# Side-chain replacements in a minibinder for an Asgard acyl-CoA thioesterase

This site on an acyl-CoA thioesterase from the Asgard group poses a mixed chemical problem. Greasy side chains lie beside exposed backbone, acidic patches and a run of arginines, so a binder has to cover nonpolar surface without stranding polar groups.

The target's sequence: MPKKTVEQSRTVMTQTVFPNHVNNNGTLYGGVLLDWIDSIAGIVAKRHSRSAVVTASIDSLSFLNPIKQRDIVILEGWINYVGRSSMEIEVRVTSENPITGKKSKTCRAFLTYVAMNEDGDPMEAPDLELRTEEEKERYHAAKQRREERLRRRDLEPGMW

The 64-residue starting binder: MTKLEIYEALQQGNKERLKFLLDLVASREELGLTEEELKLIREMMDGVAETARKTSRDFGIDVD

In silico complex, binder last:
């Protein structure tokens, strides 16, 4: 199965914050933002695997400057790491003031998606072809996050 | 319901908990949250992520 580059699945989405997206103080609901993050990550995962995918974990969310009504919201997603069937996807969110054009970093998320076959079982995802030093650094960091999760799991008491 | 449908329902529940916690963080200034309260909420968000990974493993979804 041929390798795929990070750029083949990288995706950018732009959203406008409408009145039904915000609370009474004009702040974007975190749940709306999370739905957008999950959506772009799912697109990245599908583009990479060209299969059905499931969200297996929303691993971490670094918080945020608030996003306000009428802000322009820019989401960018890409793959950091591919296991056998699992894909770690990073999403970064930037808000842009529509009047001044000033941008603020608002959110960074790591999500894990799993490629699925027609029988509903995990299937092998294509390997990642790394082309830049930044991609290699992100891959290494993602691998370290995975290794730490596996180390913690191995230290837990066994089932009895 | 199929096992995959049950899995997706459980993960949707995990996602709903995360949405609630993220709403609190996003509104922290409006709510007047202390640093200690924010730390607790972030720890709870980490707990939800751990539960989601355990759910995946328990259903044979290779999350690792």

All structures were computed models, and all binding outcomes were predictions drawn from them, not measurements. Each variant was built on the baseline, the best design so far, and its replacements were carried forward only where stated. Residues belong to the binder unless marked as the target's.

## Threonine in place of Glu30, tyrosine in place of Ile61

Glu30, in the first helix, hydrogen-bonded to target Asn25 and Thr27; Ile61, in the tail loop, lay against target Val114 and Met116. The predicted call on this pair: worse. Tyr61 additionally reached target Val54 and Pro122, but Thr30 kept only the bond to target Asn25. The polar loss may have outweighed the wider packing.

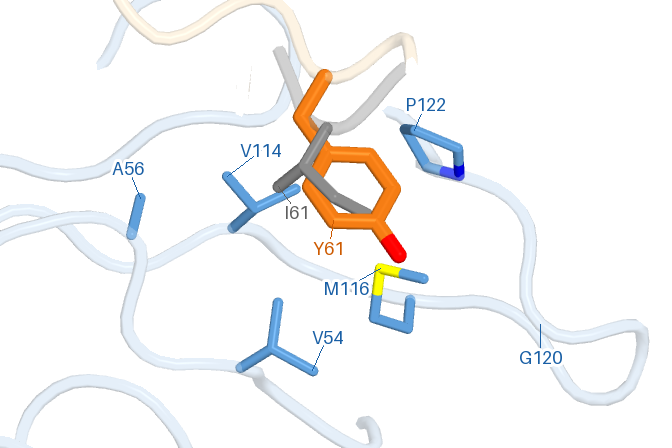
Tyrosine (orange) in place of Ile61 (gray), with target Val54, Val114, Met116 and Pro122 (blue). Throughout, dashed lines are the polar contacts of just the one model drawn; a bond that most other predictions lack is treated as absent in the text.

## Glutamate in place of Leu18, lysine in place of Ala49

Leu18, in the first helix, nestled among target Leu34, Ile58 and Leu61; Ala49, in the second, touched target Asp59. Predicted binding after these replacements was reduced. Glu18 retained only target Leu34, and Lys49 met target Asp59 without a salt bridge. Putting charge into a greasy patch was a likely cost.

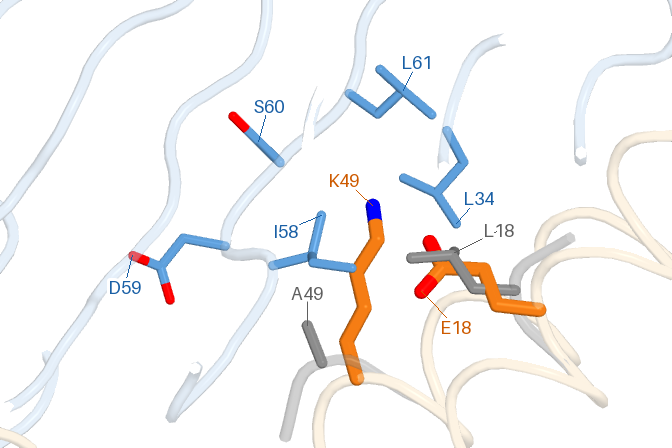
Glutamate in place of Leu18 and lysine in place of Ala49, with target Leu34, Ile58, Asp59 and Leu61.

## Isoleucine in place of Arg28, alanine in place of Val63

Arg28 hydrogen-bonded to the backbone of target Leu64, while Val63 rested on target Ala56 and Thr112. In this variant, the binder's modeled hold was weaker. Ile28 found no lasting partner and Ala63 only grazed the surface, but which loss mattered was unclear.

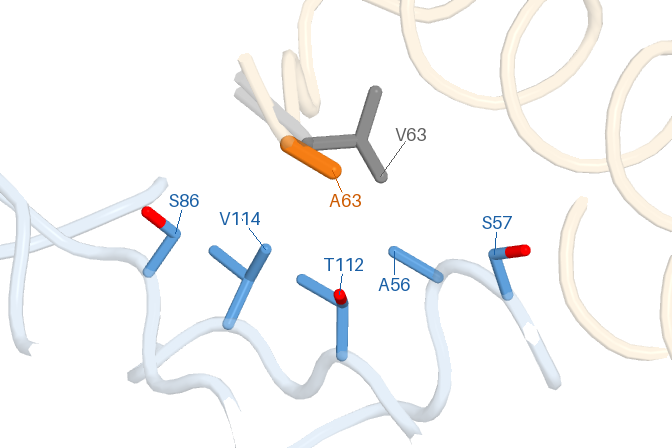
Alanine in place of Val63, with target Ala56 and Thr112.

## Alanine in place of Ile61, leucine in place of Asp62

Ile61 covered target Val114 and Met116, and Asp62 formed a salt bridge with target Arg84. The predicted association was weaker than in the baseline. Leu62 picked up target Val114, but the bridge vanished and Ala61 made scant contact, suggesting a less well seated tail.

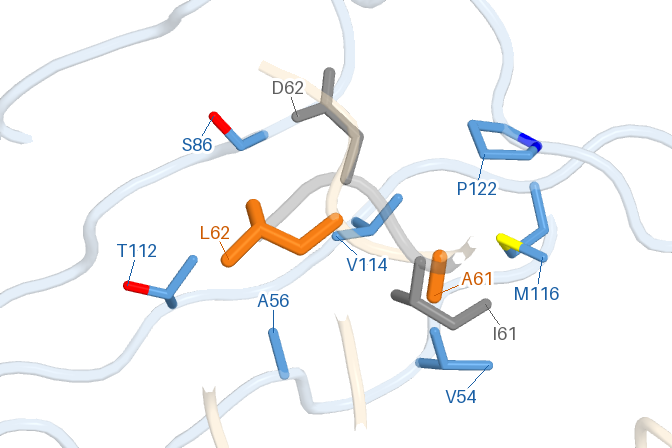
Alanine in place of Ile61 and leucine in place of Asp62, with target Val114 and Met116.

## Valine in place of Leu18, lysine in place of Arg28

Leu18 occupied the patch of target Leu34, Ile58 and Leu61; Arg28 reached the backbone of target Leu64. The computed call: far worse. No reliable bound arrangement emerged, so contacts could not explain it. Valine's shorter reach and poorer fit to helices may have contributed.

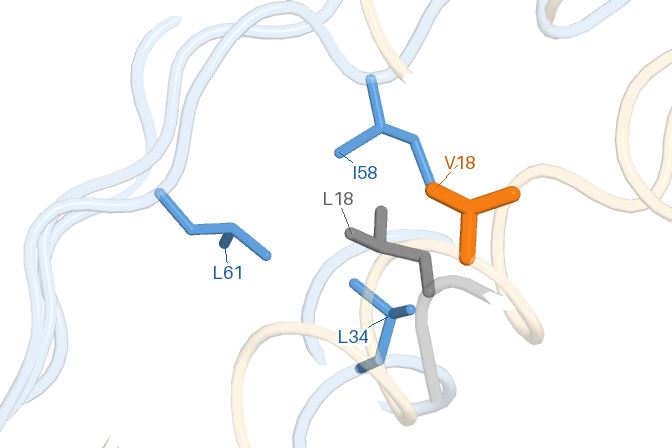
Valine in place of Leu18, overlaid on the baseline's pose, with target Leu34, Ile58 and Leu61.

## Valine in place of Ala26, proline in place of Val63

Ala26, in the first helix, only brushed target Thr27, Leu28 and Pro66; Val63 sat on target Ala56 and Thr112. Predicted binding after these replacements improved, and both entered the baseline. Val26 pressed against target Phe63 while Pro63 made little contact. The new hydrophobic contact was a plausible cause, though neither replacement was tested alone.

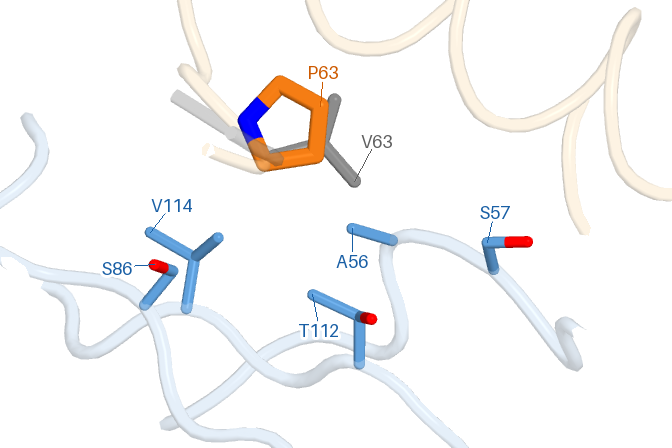
Proline in place of Val63, with target Ala56, Ser86, Thr112 and Val114.

## Glutamate in place of Gln11, alanine in place of Leu22

In the first helix, Gln11 hydrogen-bonded to the backbone of target Ala56, and Leu22 touched target Gly30 and Leu61. The binder's expected hold was about unchanged. Glu11 lost the bond, while Ala22 traded target Leu61 for Phe63. Extra packing by Lys15, Lys19 and Asp23 perhaps compensated.

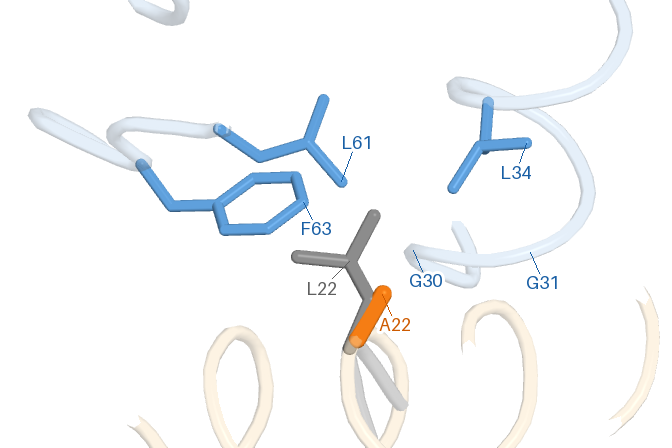
Alanine in place of Leu22, with target Gly30, Leu61 and Phe63.

## Aspartate in place of Glu30, alanine in place of Ser56

Glu30 hydrogen-bonded to target Asn25, and Ser56, in the second helix, to the backbone of target Ala56. The modeled association was about as strong as in the baseline. Asp30 preserved its bond, and the new alanine leaned on target Ala56, possibly offsetting the missing hydroxyl.

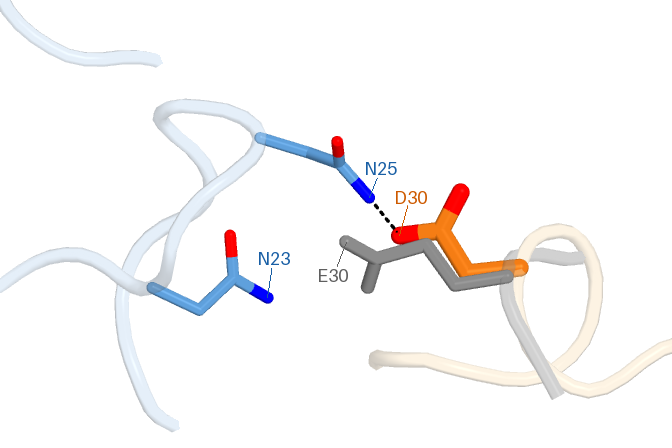
Aspartate in place of Glu30, with target Asn23 and Asn25.

## Proline in place of Leu18, glutamate in place of Asp62

Leu18 contacted target Leu34 and Ile58, while Asp62 now merely skimmed target Ser85, Ser86 and Val114. The predicted call: far worse. The complex was too uncertain to read contacts from. Proline lacks the backbone hydrogen a helix needs and may have disrupted the first helix.

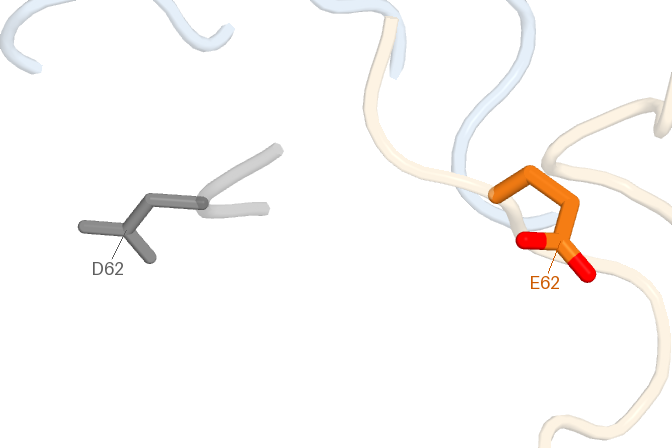
Glutamate in place of Asp62, overlaid on the baseline's pose, with no target residue near enough to draw.

## Arginine in place of Leu4, leucine in place of Ala49

Leu4 lightly touched target Met116 and Gly120. Ala49 lay against target Asp59, its backbone bonded to target Ser57. Computed binding after these replacements was reduced. Arg4 bonded to the backbone of target Gly120 and Leu49 met target Ile58, but Tyr7 and Gln11 lost their bonds to that strand. Added bulk may have displaced the helices.

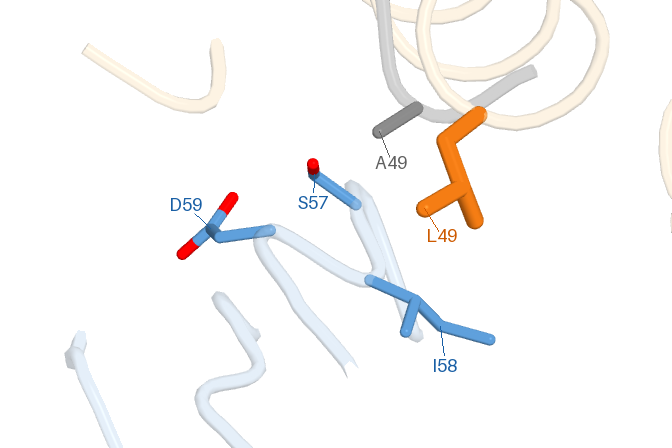
Leucine in place of Ala49, with target Ser57, Ile58 and Asp59.

## Phenylalanine in place of Leu22, tyrosine in place of Arg42

Leu22 touched target Gly30 and Leu61; Arg42, in the second helix, had no consistent target partner. The binder's predicted hold was stronger, and both replacements joined the baseline. Phe22 spanned target Gly30, Leu33, Leu61 and Phe63, while Tyr42 hydrogen-bonded to the backbone of target Phe63. Fuller nonpolar coverage, the new bond or both could have helped.

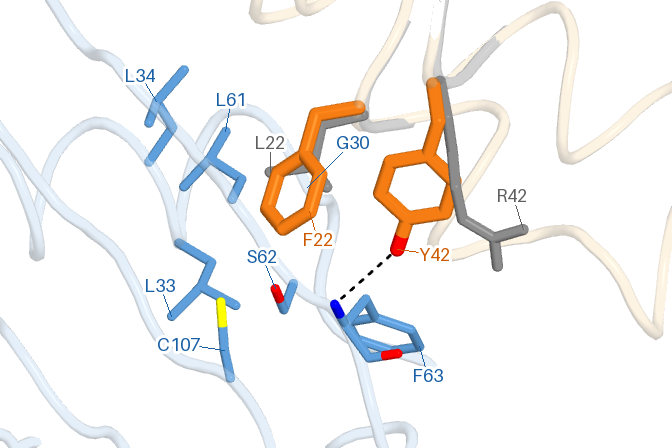
Phenylalanine in place of Leu22 and tyrosine in place of Arg42, with target Gly30, Leu33, Leu61 and Phe63.

## Leucine in place of Ala49, methionine in place of Arg53

Ala49 adjoined target Ser57 and Asp59. Arg53 formed a salt bridge with target Asp59 and a hydrogen bond with target Thr112, near target Arg149. The computed association was weaker than in the baseline. Met53 removed the like-charge pairing but lost both polar links. Leu49 again met target Ile58, and Leu18 lost target Ile58 and Leu61, so crowding may also have contributed.

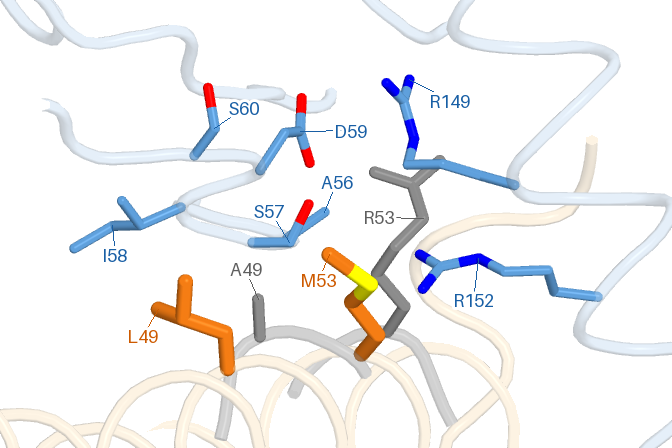
Leucine in place of Ala49 and methionine in place of Arg53, with target Ile58, Asp59 and Arg149.

## Histidine in place of Lys15, glutamine in place of Val26

Lys15 formed salt bridges with target Asp35 and Asp38; Val26 rested on target Gly30 and Phe63. Predicted binding after these replacements fell. Gln26 kept both neighbors, while His15 touched target Leu34 and hydrogen-bonded to target Asp35. Mostly neutral histidine probably suited this acidic patch less well, though glutamine's polarity could also have hurt.

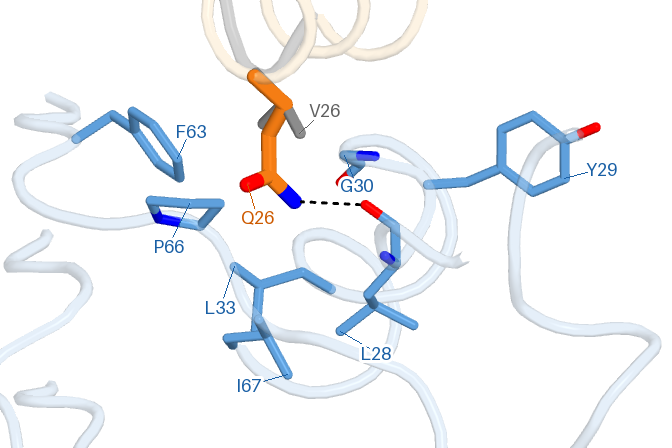
Glutamine in place of Val26, with target Gly30 and Phe63.

## Methionine in place of Arg28, glutamate in place of Asp64

Arg28 now bonded to the backbone of target Phe63. The terminal Asp64 engaged target Arg146 and Leu150 and paired with target Arg149 and Arg153. The binder's modeled hold was essentially unchanged. Met28 lay against target Phe63, and Glu64 kept all those partners except target Arg153. Retaining an acid apparently sufficed.

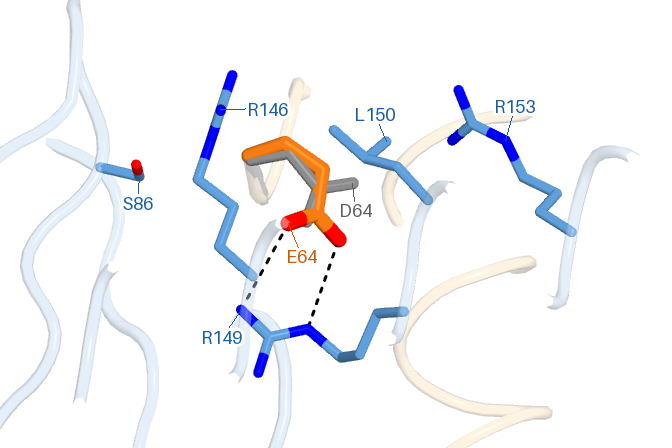
Glutamate in place of Asp64, with target Arg146, Arg149 and Arg153.

## Glutamate in place of Leu18, isoleucine in place of Asp23

Leu18 contacted target Leu34, Ile58 and Leu61; Asp23 hydrogen-bonded to the backbone of target Gly30 and Gly31. The predicted call: worse. Glu18 lost target Leu61, Ile23 touched the glycines without bonding, and Lys15 lost its bridge to target Asp35. Both replacements probably mismatched the local polarity.

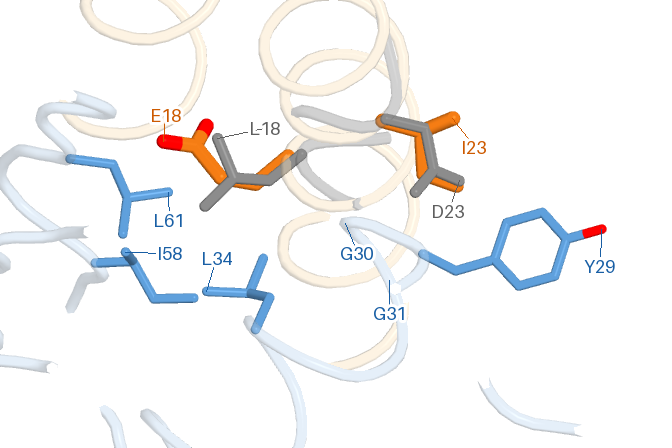
Glutamate in place of Leu18 and isoleucine in place of Asp23, with target Gly30, Gly31, Leu34 and Leu61.

## Methionine in place of Leu18, glutamine in place of Ala52

Leu18 filled the same greasy patch, and Ala52, in the second helix, touched target Ser57. The expected association was about as strong as in the baseline. Met18 kept all three contacts, probably because it is long and nonpolar. Gln52 added a hydrogen bond to the backbone of target Ile58, without evident net benefit.

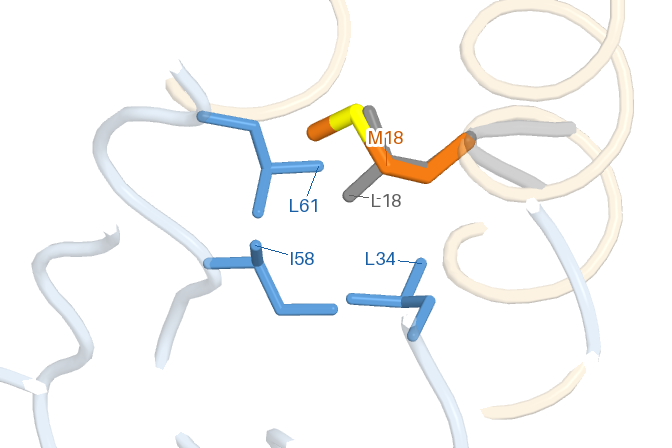
Methionine in place of Leu18, with target Leu34, Ile58 and Leu61.

## Alanine in place of Arg28, glutamate in place of Asp64

Arg28 bonded to the backbone of target Phe63, and Asp64 paired with target Arg149 and Arg153. Predicted binding after these replacements was roughly unchanged. Glu64 again kept the bridge to target Arg149. Ala28 had no stable contact, suggesting that the arginine's bond was dispensable here.

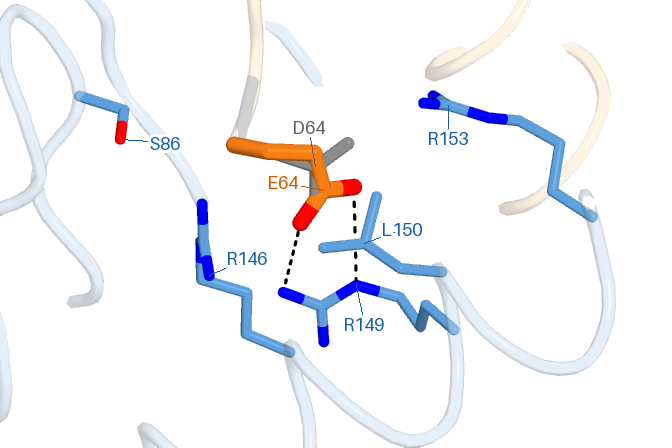
Glutamate in place of Asp64, with target Arg146, Arg149, Leu150 and Arg153.

## The final design and the target's preferences

The best design carried valine in place of Ala26, proline in place of Val63, phenylalanine in place of Leu22 and tyrosine in place of Arg42. It was predicted to bind far better than the start, with a confidently modeled interface.

Its sequence: MTKLEIYEALQQGNKERLKFLFDLVVSREELGLTEEELKLIYEMMDGVAETARKTSRDFGIDPD

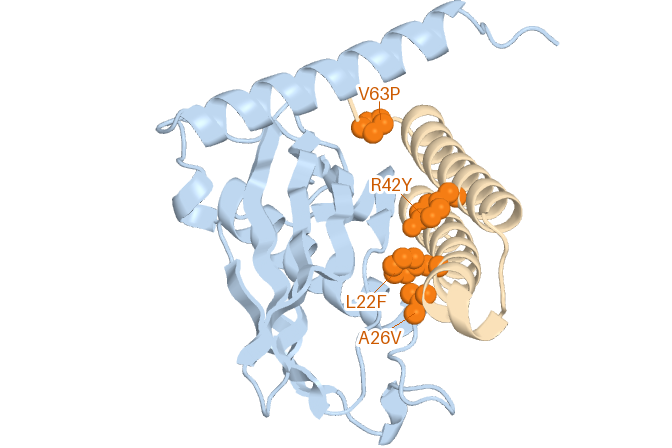
The final complex, with the target pale blue, the binder pale orange and the replaced side chains as orange spheres.

The predictions favored a nonpolar first-helix face over target Leu34, Ile58, Leu61 and Phe63, with leucine or methionine at binder position 18. Gains came in pairs, Val26 with Pro63 and Phe22 with Tyr42, each adding contact with target Phe63.

Around that core, they favored matched polar groups: Lys15 against target Asp35 and Asp38, Arg53 against target Asp59, Asp23 at the backbone of target Gly30 and Gly31, and acids at binder positions 30 and 64. Position 28 tolerated methionine or alanine. They disfavored variants with glutamate, valine or proline at 18, a bulky side chain at 49, or alanine or tyrosine at 61, although each of these came with a second replacement.